Design review of a minibinder against an AraC/XylS-type helix-turn-helix protein

The target was a Xanthomonadales protein containing an AraC/XylS-type helix-turn-helix domain. Its site was a mostly helical surface where hydrophobic side chains lay among several arginines. Every structure and binding outcome described here was computed, and none was measured.

Target sequence: MQRVTDCIRANLAENLSLRRLAEAACISRFHFARLFRARMGMSPMQYVRLERIAMARYLLARSDAPNLSRIAAALGFFDQSHFTRVFGRMTGQSPGHYARTQVNARAAPAMIVPSQSRVSVK

Starting binder, 63 residues: DFMEEFVSKLGLTEKEEEYYISNGILDILIMTNLHKKFLKQGKTKEEFFKYIKAWVEELKKQQ

The two are predicted to dock like this:
Amino acid sequence: MQRVTDCIRANLAENLSLRRLAEAACISRFHFARLFRARMGMSPMQYVRLERIAMARYLLARSDAPNLSRIAAALGFFDQSHFTRVFGRMTGQSPGHYARTQVNARAAPAMIVPSQSRVSVK
Amino acid sequence: DFMEEFVSKLGLTEKEEEYYISNGILDILIMTNLHKKFLKQGKTKEEFFKYIKAWVEELKKQQ
Repeated sequence: MQRVTDCIRANLAENLSLRRLAEAACISRFHFARLFRARMGMSPMQYVRLERIAMARYLLARSDAPNLSRIAAALGFFDQSHFTRVFGRMTGQSPGHYARTQVNARAAPAMIVPSQSRVSVK
Repeated sequence: DFMEEFVSKLGLTEKEEEYYISNGILDILIMTNLHKKFLKQGKTKEEFFKYIKAWVEELKKQQ
């Protein structure tokens, strides 16, 4: 399983299919899907989405004005609408909103902390 | 192998197969055990395929 997860992280922009991942593991896609769920606690395709969203958060945090369409394409999402929906489902906010919160956190963390302590958001 | 032949006859798109297999809806142990039960009842492989195909069509309507 570690070899497959390394393959996923190295190839997030690619068309990562269940067949391709099973080939990397040298077993049938049926056995692979069962073993992956047993080992990882989630489906292979859900794991791919999780890694893509993690990379998306990284890219969004590094840009003041991110190009959401380009990020979606670079991470293998079908389109920007699909990317936005998956990101929202998995993180609880839109990619644009997330990017703005990261700009605010970088710009003035000390000035924000006193106000944010009343909200109890961890 | 039995699972590849079986799944190929369900009339699913590549994305549908990926979804059902990845999430364990078409799980290899479950399908193999169900097939064995059908054969013990004197039913054919074709009857099993027909049964599962009908079940998959019903699942698609619920999506």

In the starting model, M3, E4 and V7 of the binder's first helix lay against target F30, as did I21 of the second helix and I28 of the third. Binder E4, E14, E17 and D27 formed salt bridges with the target's arginines, while binder E18 and S22 hydrogen bonded to its backbone. All mutations were made in the binder.

The first variant changed E to F at position 18 and N to S at position 23, both in the second helix. E18 had touched target L18 and M45 and hydrogen bonded to the L18 backbone, and N23 had hydrogen bonded to target S43. The predicted verdict was greatly reduced binding. No reliable pose emerged, possibly because a phenyl ring cannot replace glutamate's hydrogen bond.

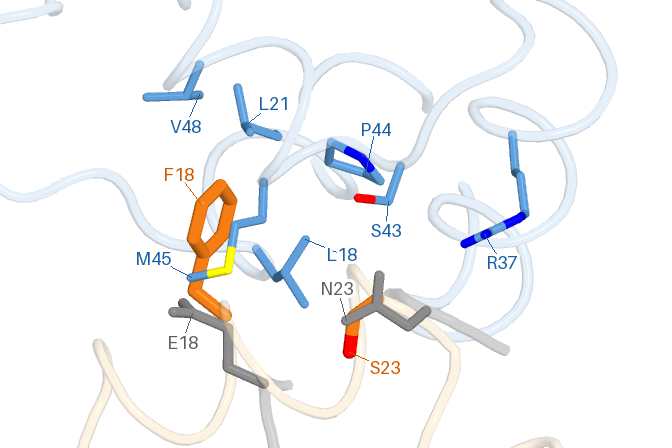
E to F at position 18 and N to S at position 23 near target L18, S43 and M45, with old side chains gray, new ones orange and target residues blue. Dashes in these pictures mark polar contacts in a single prediction; the text follows the consensus of the predictions, so the two can differ.

The next variant changed E to P at position 4 and E to Y at position 14. E4 had paired with target R29 and touched target F30, while E14 had paired with target R19. Owing to these mutations, the modelled complex weakened sharply, and the binder's placement became uncertain. Two negative charges were gone, and proline may also have disturbed the first helix.

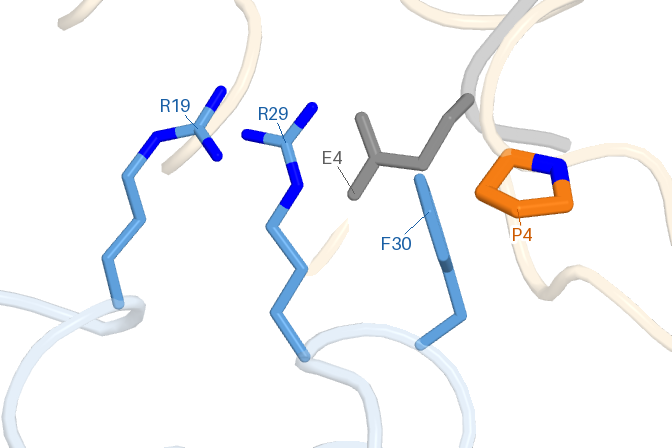
E to P at position 4, overlaid on the earlier pose, with target R19, R29 and F30.

M to W at position 3 came with G to E at position 24. M3 had rested on target F30, and G24, in a loop, had only grazed target R37. The predicted outcome for engagement of the target was a large loss. No dependable pose was found. Tryptophan may have been too bulky, or the loop may have needed glycine's flexibility.

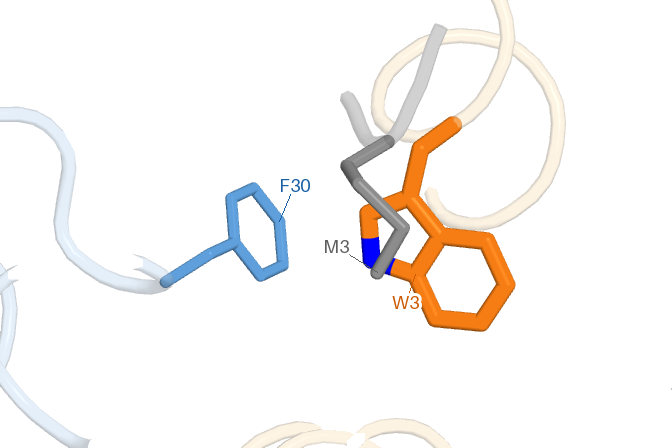
M to W at position 3, overlaid on the earlier pose, beside target F30.

I to V at position 21 was combined with S to D at position 22. I21 had contacted target L18, R29 and F30, and S22 had hydrogen bonded to the backbone of target M45. Both had bonded to target R37 through their own backbones. The computed verdict was improved binding, and this became the best design so far.

V21 kept its predecessor's contacts except that with target R29. D22 kept serine's bonds, added one to target S43 and settled against target M45. Elsewhere, binder N23 lost its bond to target S43, and binder E4 its contact with target F30. A short carboxylate plausibly suited the hydroxyl and backbone NH at the start of a target helix, although neither mutation was tested alone.

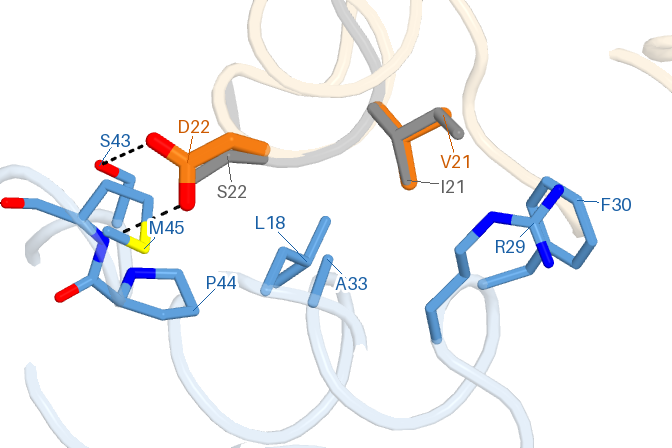
I to V at position 21 and S to D at position 22, with target L18, F30, S43 and M45.

On that new background, E to L at position 4 accompanied D to Y at position 22. E4 had paired with target R29, and D22 had bonded to target R37, S43 and M45. With these mutations, the complex was predicted to weaken greatly. The model gave no trustworthy arrangement, perhaps because two carboxylates had been taken from their polar partners.

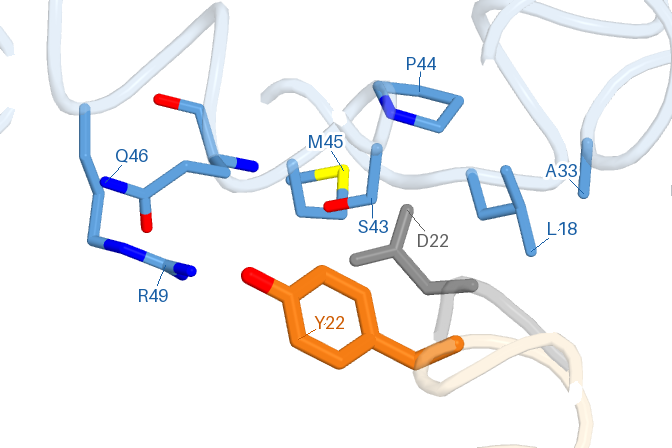
D to Y at position 22, overlaid on the earlier pose, with target S43, P44 and M45.

Another variant changed F to L at position 6 and L to V at position 29. F6, in the first helix, had made no consistent target contact, while L29, in the third, had leaned on target R34. The predicted outcome for engagement was an improvement, and both mutations were carried forward in the best design so far. L6 still had no steady partner, V29 still met target R34, and binder E4 regained contact with target F30. The smaller side chains may have let the helices settle better, but the contacts explained little.

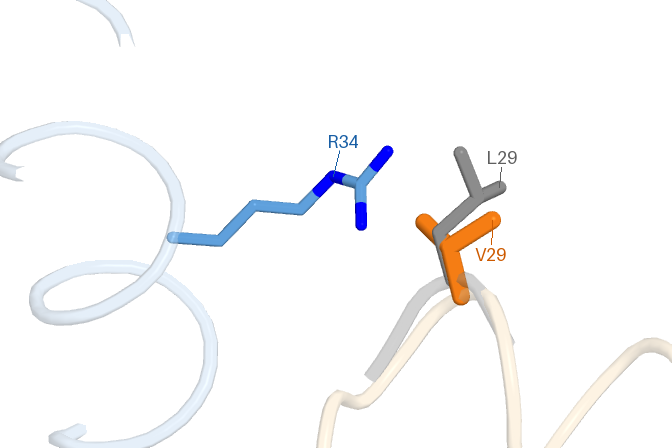
L to V at position 29, beside target R34.

V to P at position 7 was tried with V to I at position 21. Both valines had touched target F30, and V21 had also met target L18 and R37. The verdict on the pair was reduced predicted binding. P7 still reached target F30 and I21 added target R29, but binder E4 lost its contact with F30. Proline, which lacks a backbone NH, may have distorted the first helix.

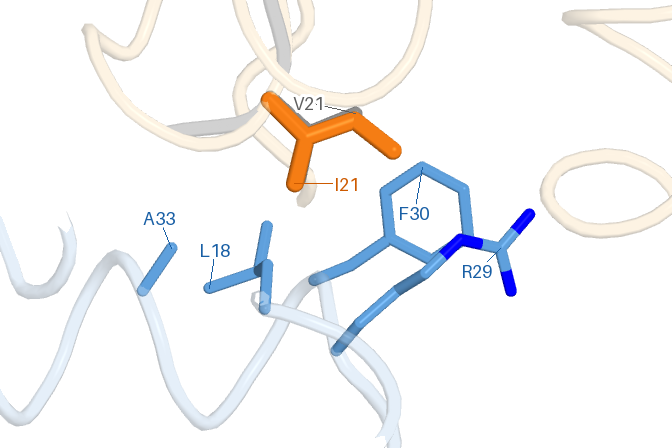
V to I at position 21, with target L18, R29, F30 and A33.

M to L at position 3 was paired with V to L at position 21. Both old residues had lain against target F30, with V21 also contacting target L18 and R37. Owing to these mutations, the modelled complex weakened greatly. Yet the old contacts survived, and binder L21 and E17 both gained packing against target R29. The contacts did not explain the loss, though leucine's shape may have fitted poorly at either position.

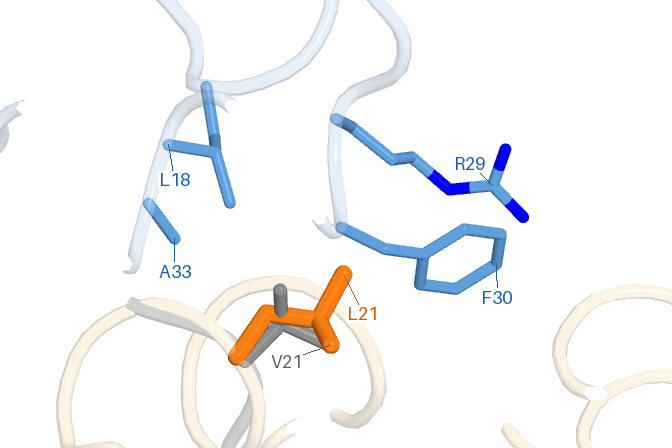
V to L at position 21, with target L18, R29, F30 and A33.

Next came E to Q at position 4 and D to Y at position 27. E4 had paired with target R29 and touched target F30, while the loop residue D27 had formed salt bridges with target R34 and R37. The computed outcome for engagement was a large loss. The binder could not be placed reliably, probably because neither neutral replacement could balance the arginines' charge.

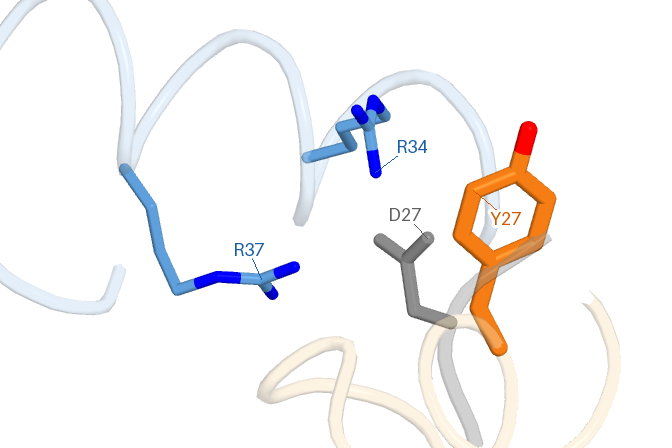
D to Y at position 27, overlaid on the earlier pose, with target R34 and R37.

M to Y at position 3 came with I to V at position 28. M3 had touched target F30, and I28 had rested on target F30 and H31. The predicted verdict was much weaker binding, with no clear pose. A rigid ring at one position and a shorter side chain at the other may have spoiled the fit around target F30.

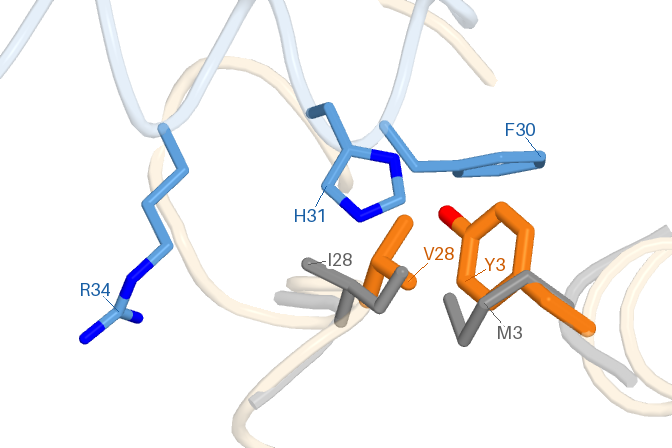
M to Y at position 3 and I to V at position 28, overlaid on the earlier pose, with target F30, H31 and R34.

A further variant changed V to I at both position 7 and position 21. V7 had contacted target F30, and V21 target L18, F30 and R37. With these mutations, the complex was predicted to stay about as strong as before, and the valines were retained. Both isoleucines kept the old contacts, and I21 added target R29. An extra carbon on a beta-branched side chain seemed tolerable, suggesting that proline had been the main cost when P7 accompanied I21.

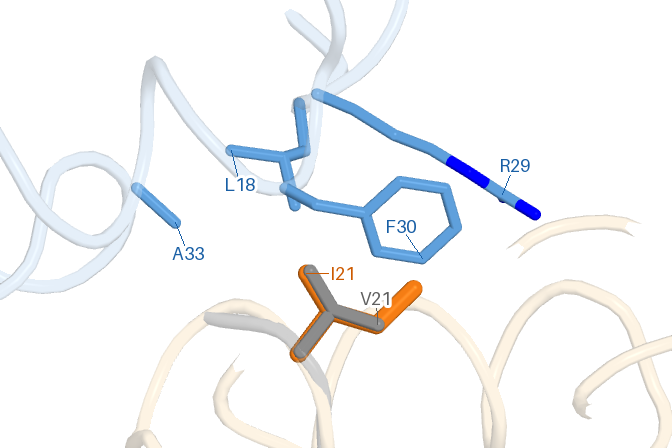
V to I at position 21, among target L18, R29, F30 and A33.

M to I at position 3 was combined with D to Y at position 22. M3 had sat against target F30, and D22 had bonded to target R37, S43 and M45. The predicted outcome for engagement was a large loss, and no credible pose emerged. Tyrosine at position 22 had now fared badly with different partners, consistent with a ring fitting poorly where aspartate had made hydrogen bonds.

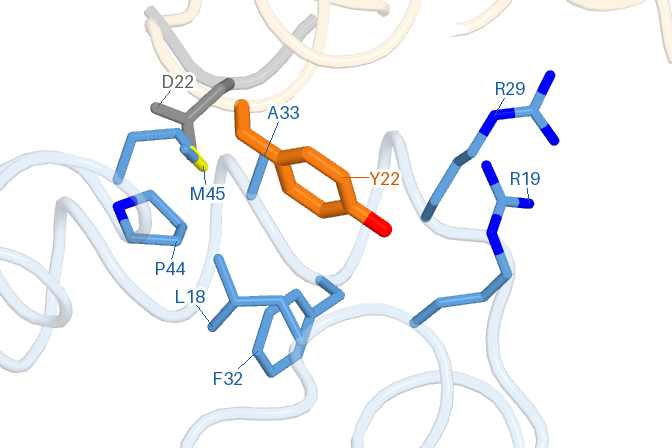
D to Y at position 22, with target L18, A33, P44 and M45.

D to E at position 22 accompanied V to F at position 29. The D22 side chain had engaged target S43 and M45, and V29 had touched target R34. The computed verdict was reduced binding. E22 preserved the hydrogen bonds and added packing against target L18, S43 and P44, while F29 stayed on target R34. Either larger side chain may have crowded the interface, but the contacts showed no clear defect.

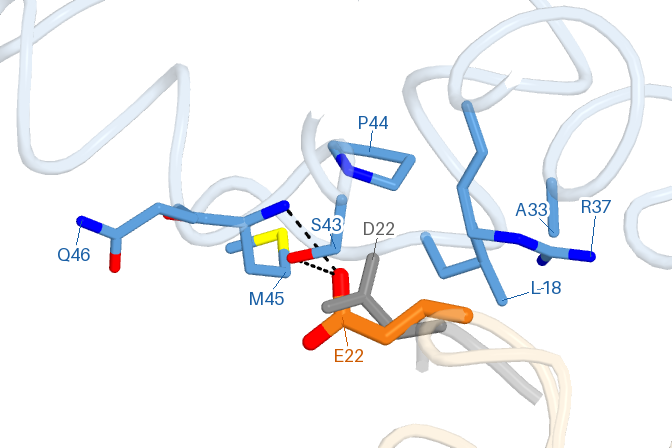
D to E at position 22, with target L18, R37, S43, P44 and M45.

E to D at position 17 was tried with E to K at position 18. E17 had bridged target R19 and R29, and E18 had bonded to the backbone of target L18. Owing to these mutations, the modelled complex weakened severely and had no dependable pose. Aspartate may have been too short to reach both arginines, while lysine replaced a hydrogen bond acceptor with a positive charge near an already basic surface.

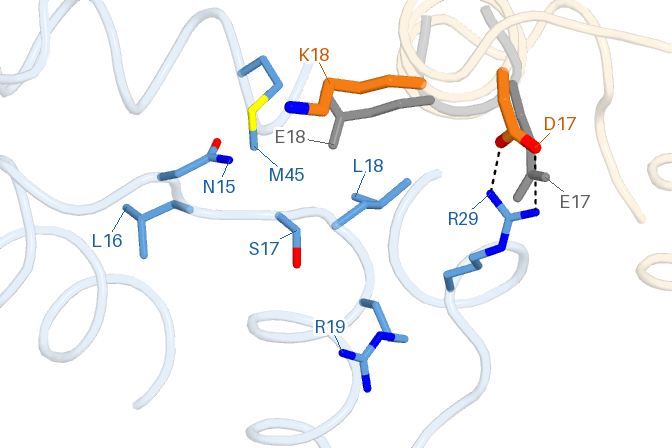
E to D at position 17 and E to K at position 18, with target L18, R19, R29 and M45.

E to Q at position 18 came with V to T at position 21. E18 had engaged target L18 and M45, and V21 target L18, F30 and R37. The predicted outcome for engagement was a loss. Q18 kept glutamate's contacts, including the backbone bond, and T21 kept valine's while adding target R29. The cost may have come from the missing charge or from placing a hydroxyl among hydrophobic residues.

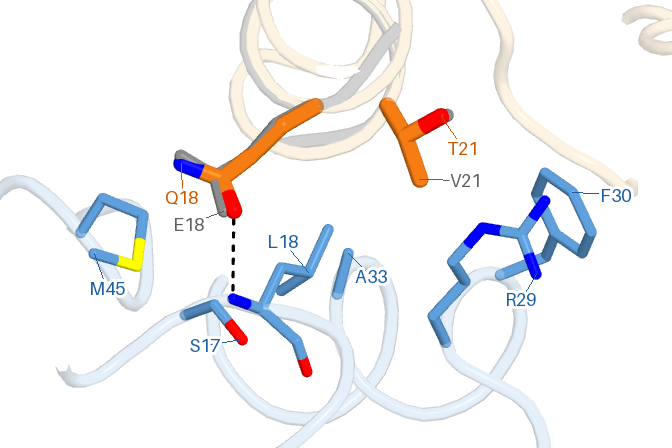
E to Q at position 18 and V to T at position 21, with target L18, R29, F30 and M45.

E to F at position 18 was then paired with N to F at position 23. E18 had bonded to the backbone of target L18, whereas N23 had only brushed target R37 and S43. The predicted verdict was greatly reduced binding, with the pose unresolved. As in the first variant, removing the polar side chain at position 18 was a plausible cause.

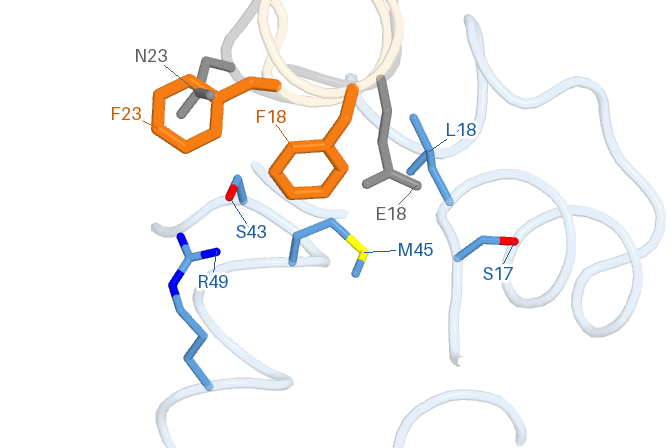
E to F at position 18 and N to F at position 23, overlaid on the earlier pose, with target L18, S43 and M45.

Another variant changed E to V at position 18 and D to G at position 27. E18 had met target L18 and M45, and D27 had paired with target R34 and R37. With these mutations, the complex was predicted to weaken greatly, and no reliable placement was found. Neither replacement offered a charge or a side-chain hydrogen bond, which probably left both patches unanchored.

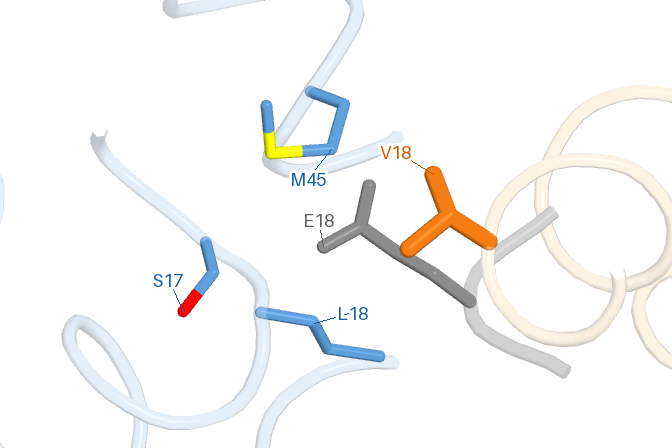
E to V at position 18, with target S17, L18 and M45.

D to W at position 22 was combined with I to N at position 28. D22 had bonded to target R37, S43 and M45, and I28 had lain against target F30 and H31. The computed outcome for engagement was a large loss, without a trustworthy pose. Tryptophan may have overfilled a small polar site, and asparagine may have been too polar to pack well on the target's rings.

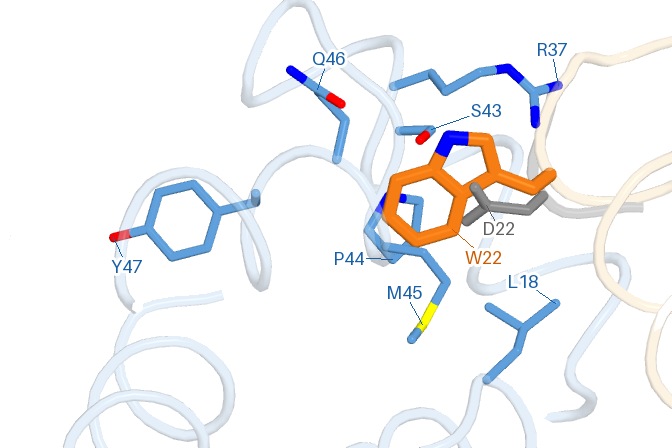
D to W at position 22, overlaid on the earlier pose, with target R37, S43, P44 and M45.

The best design overall carried F to L at position 6, I to V at position 21, S to D at position 22 and L to V at position 29. It was predicted to bind far better than the start, and its interface was modelled with confidence.

Final sequence: DFMEELVSKLGLTEKEEEYYVDNGILDIVIMTNLHKKFLKQGKTKEEFFKYIKAWVEELKKQQ

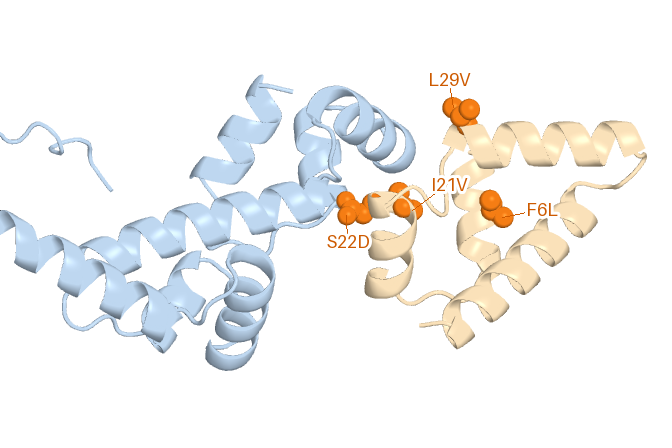
The whole final complex, with the target pale blue, the binder pale orange and side chains that differ from the start as orange spheres.

The predictions favored a binder that surrounded target F30 with aliphatic side chains of moderate size: methionine at position 3, valine or isoleucine at positions 7 and 21, and isoleucine at position 28, with valine at position 29 against target R34. Around these they favored acidic residues, with binder E4 facing target R29, E17 facing target R19 and R29, and D27 facing target R34 and R37. Two more binder carboxylates supplied hydrogen bonds, E18 to the backbone of target L18 and D22 to target S43 and the backbone of target M45.

Because mutations came in pairs, these preferences remained inferences. The predictions disfavored variants that removed the interface acids, put aromatic rings at positions 3, 18, 22, 27 or 29, placed proline in the first helix, or made positions 21 or 28 polar. Even variants with conservative changes, such as leucines at positions 3 and 21, could fare badly. Added contacts were no guarantee of better predicted binding, which went with compact packing and well-placed negative charges.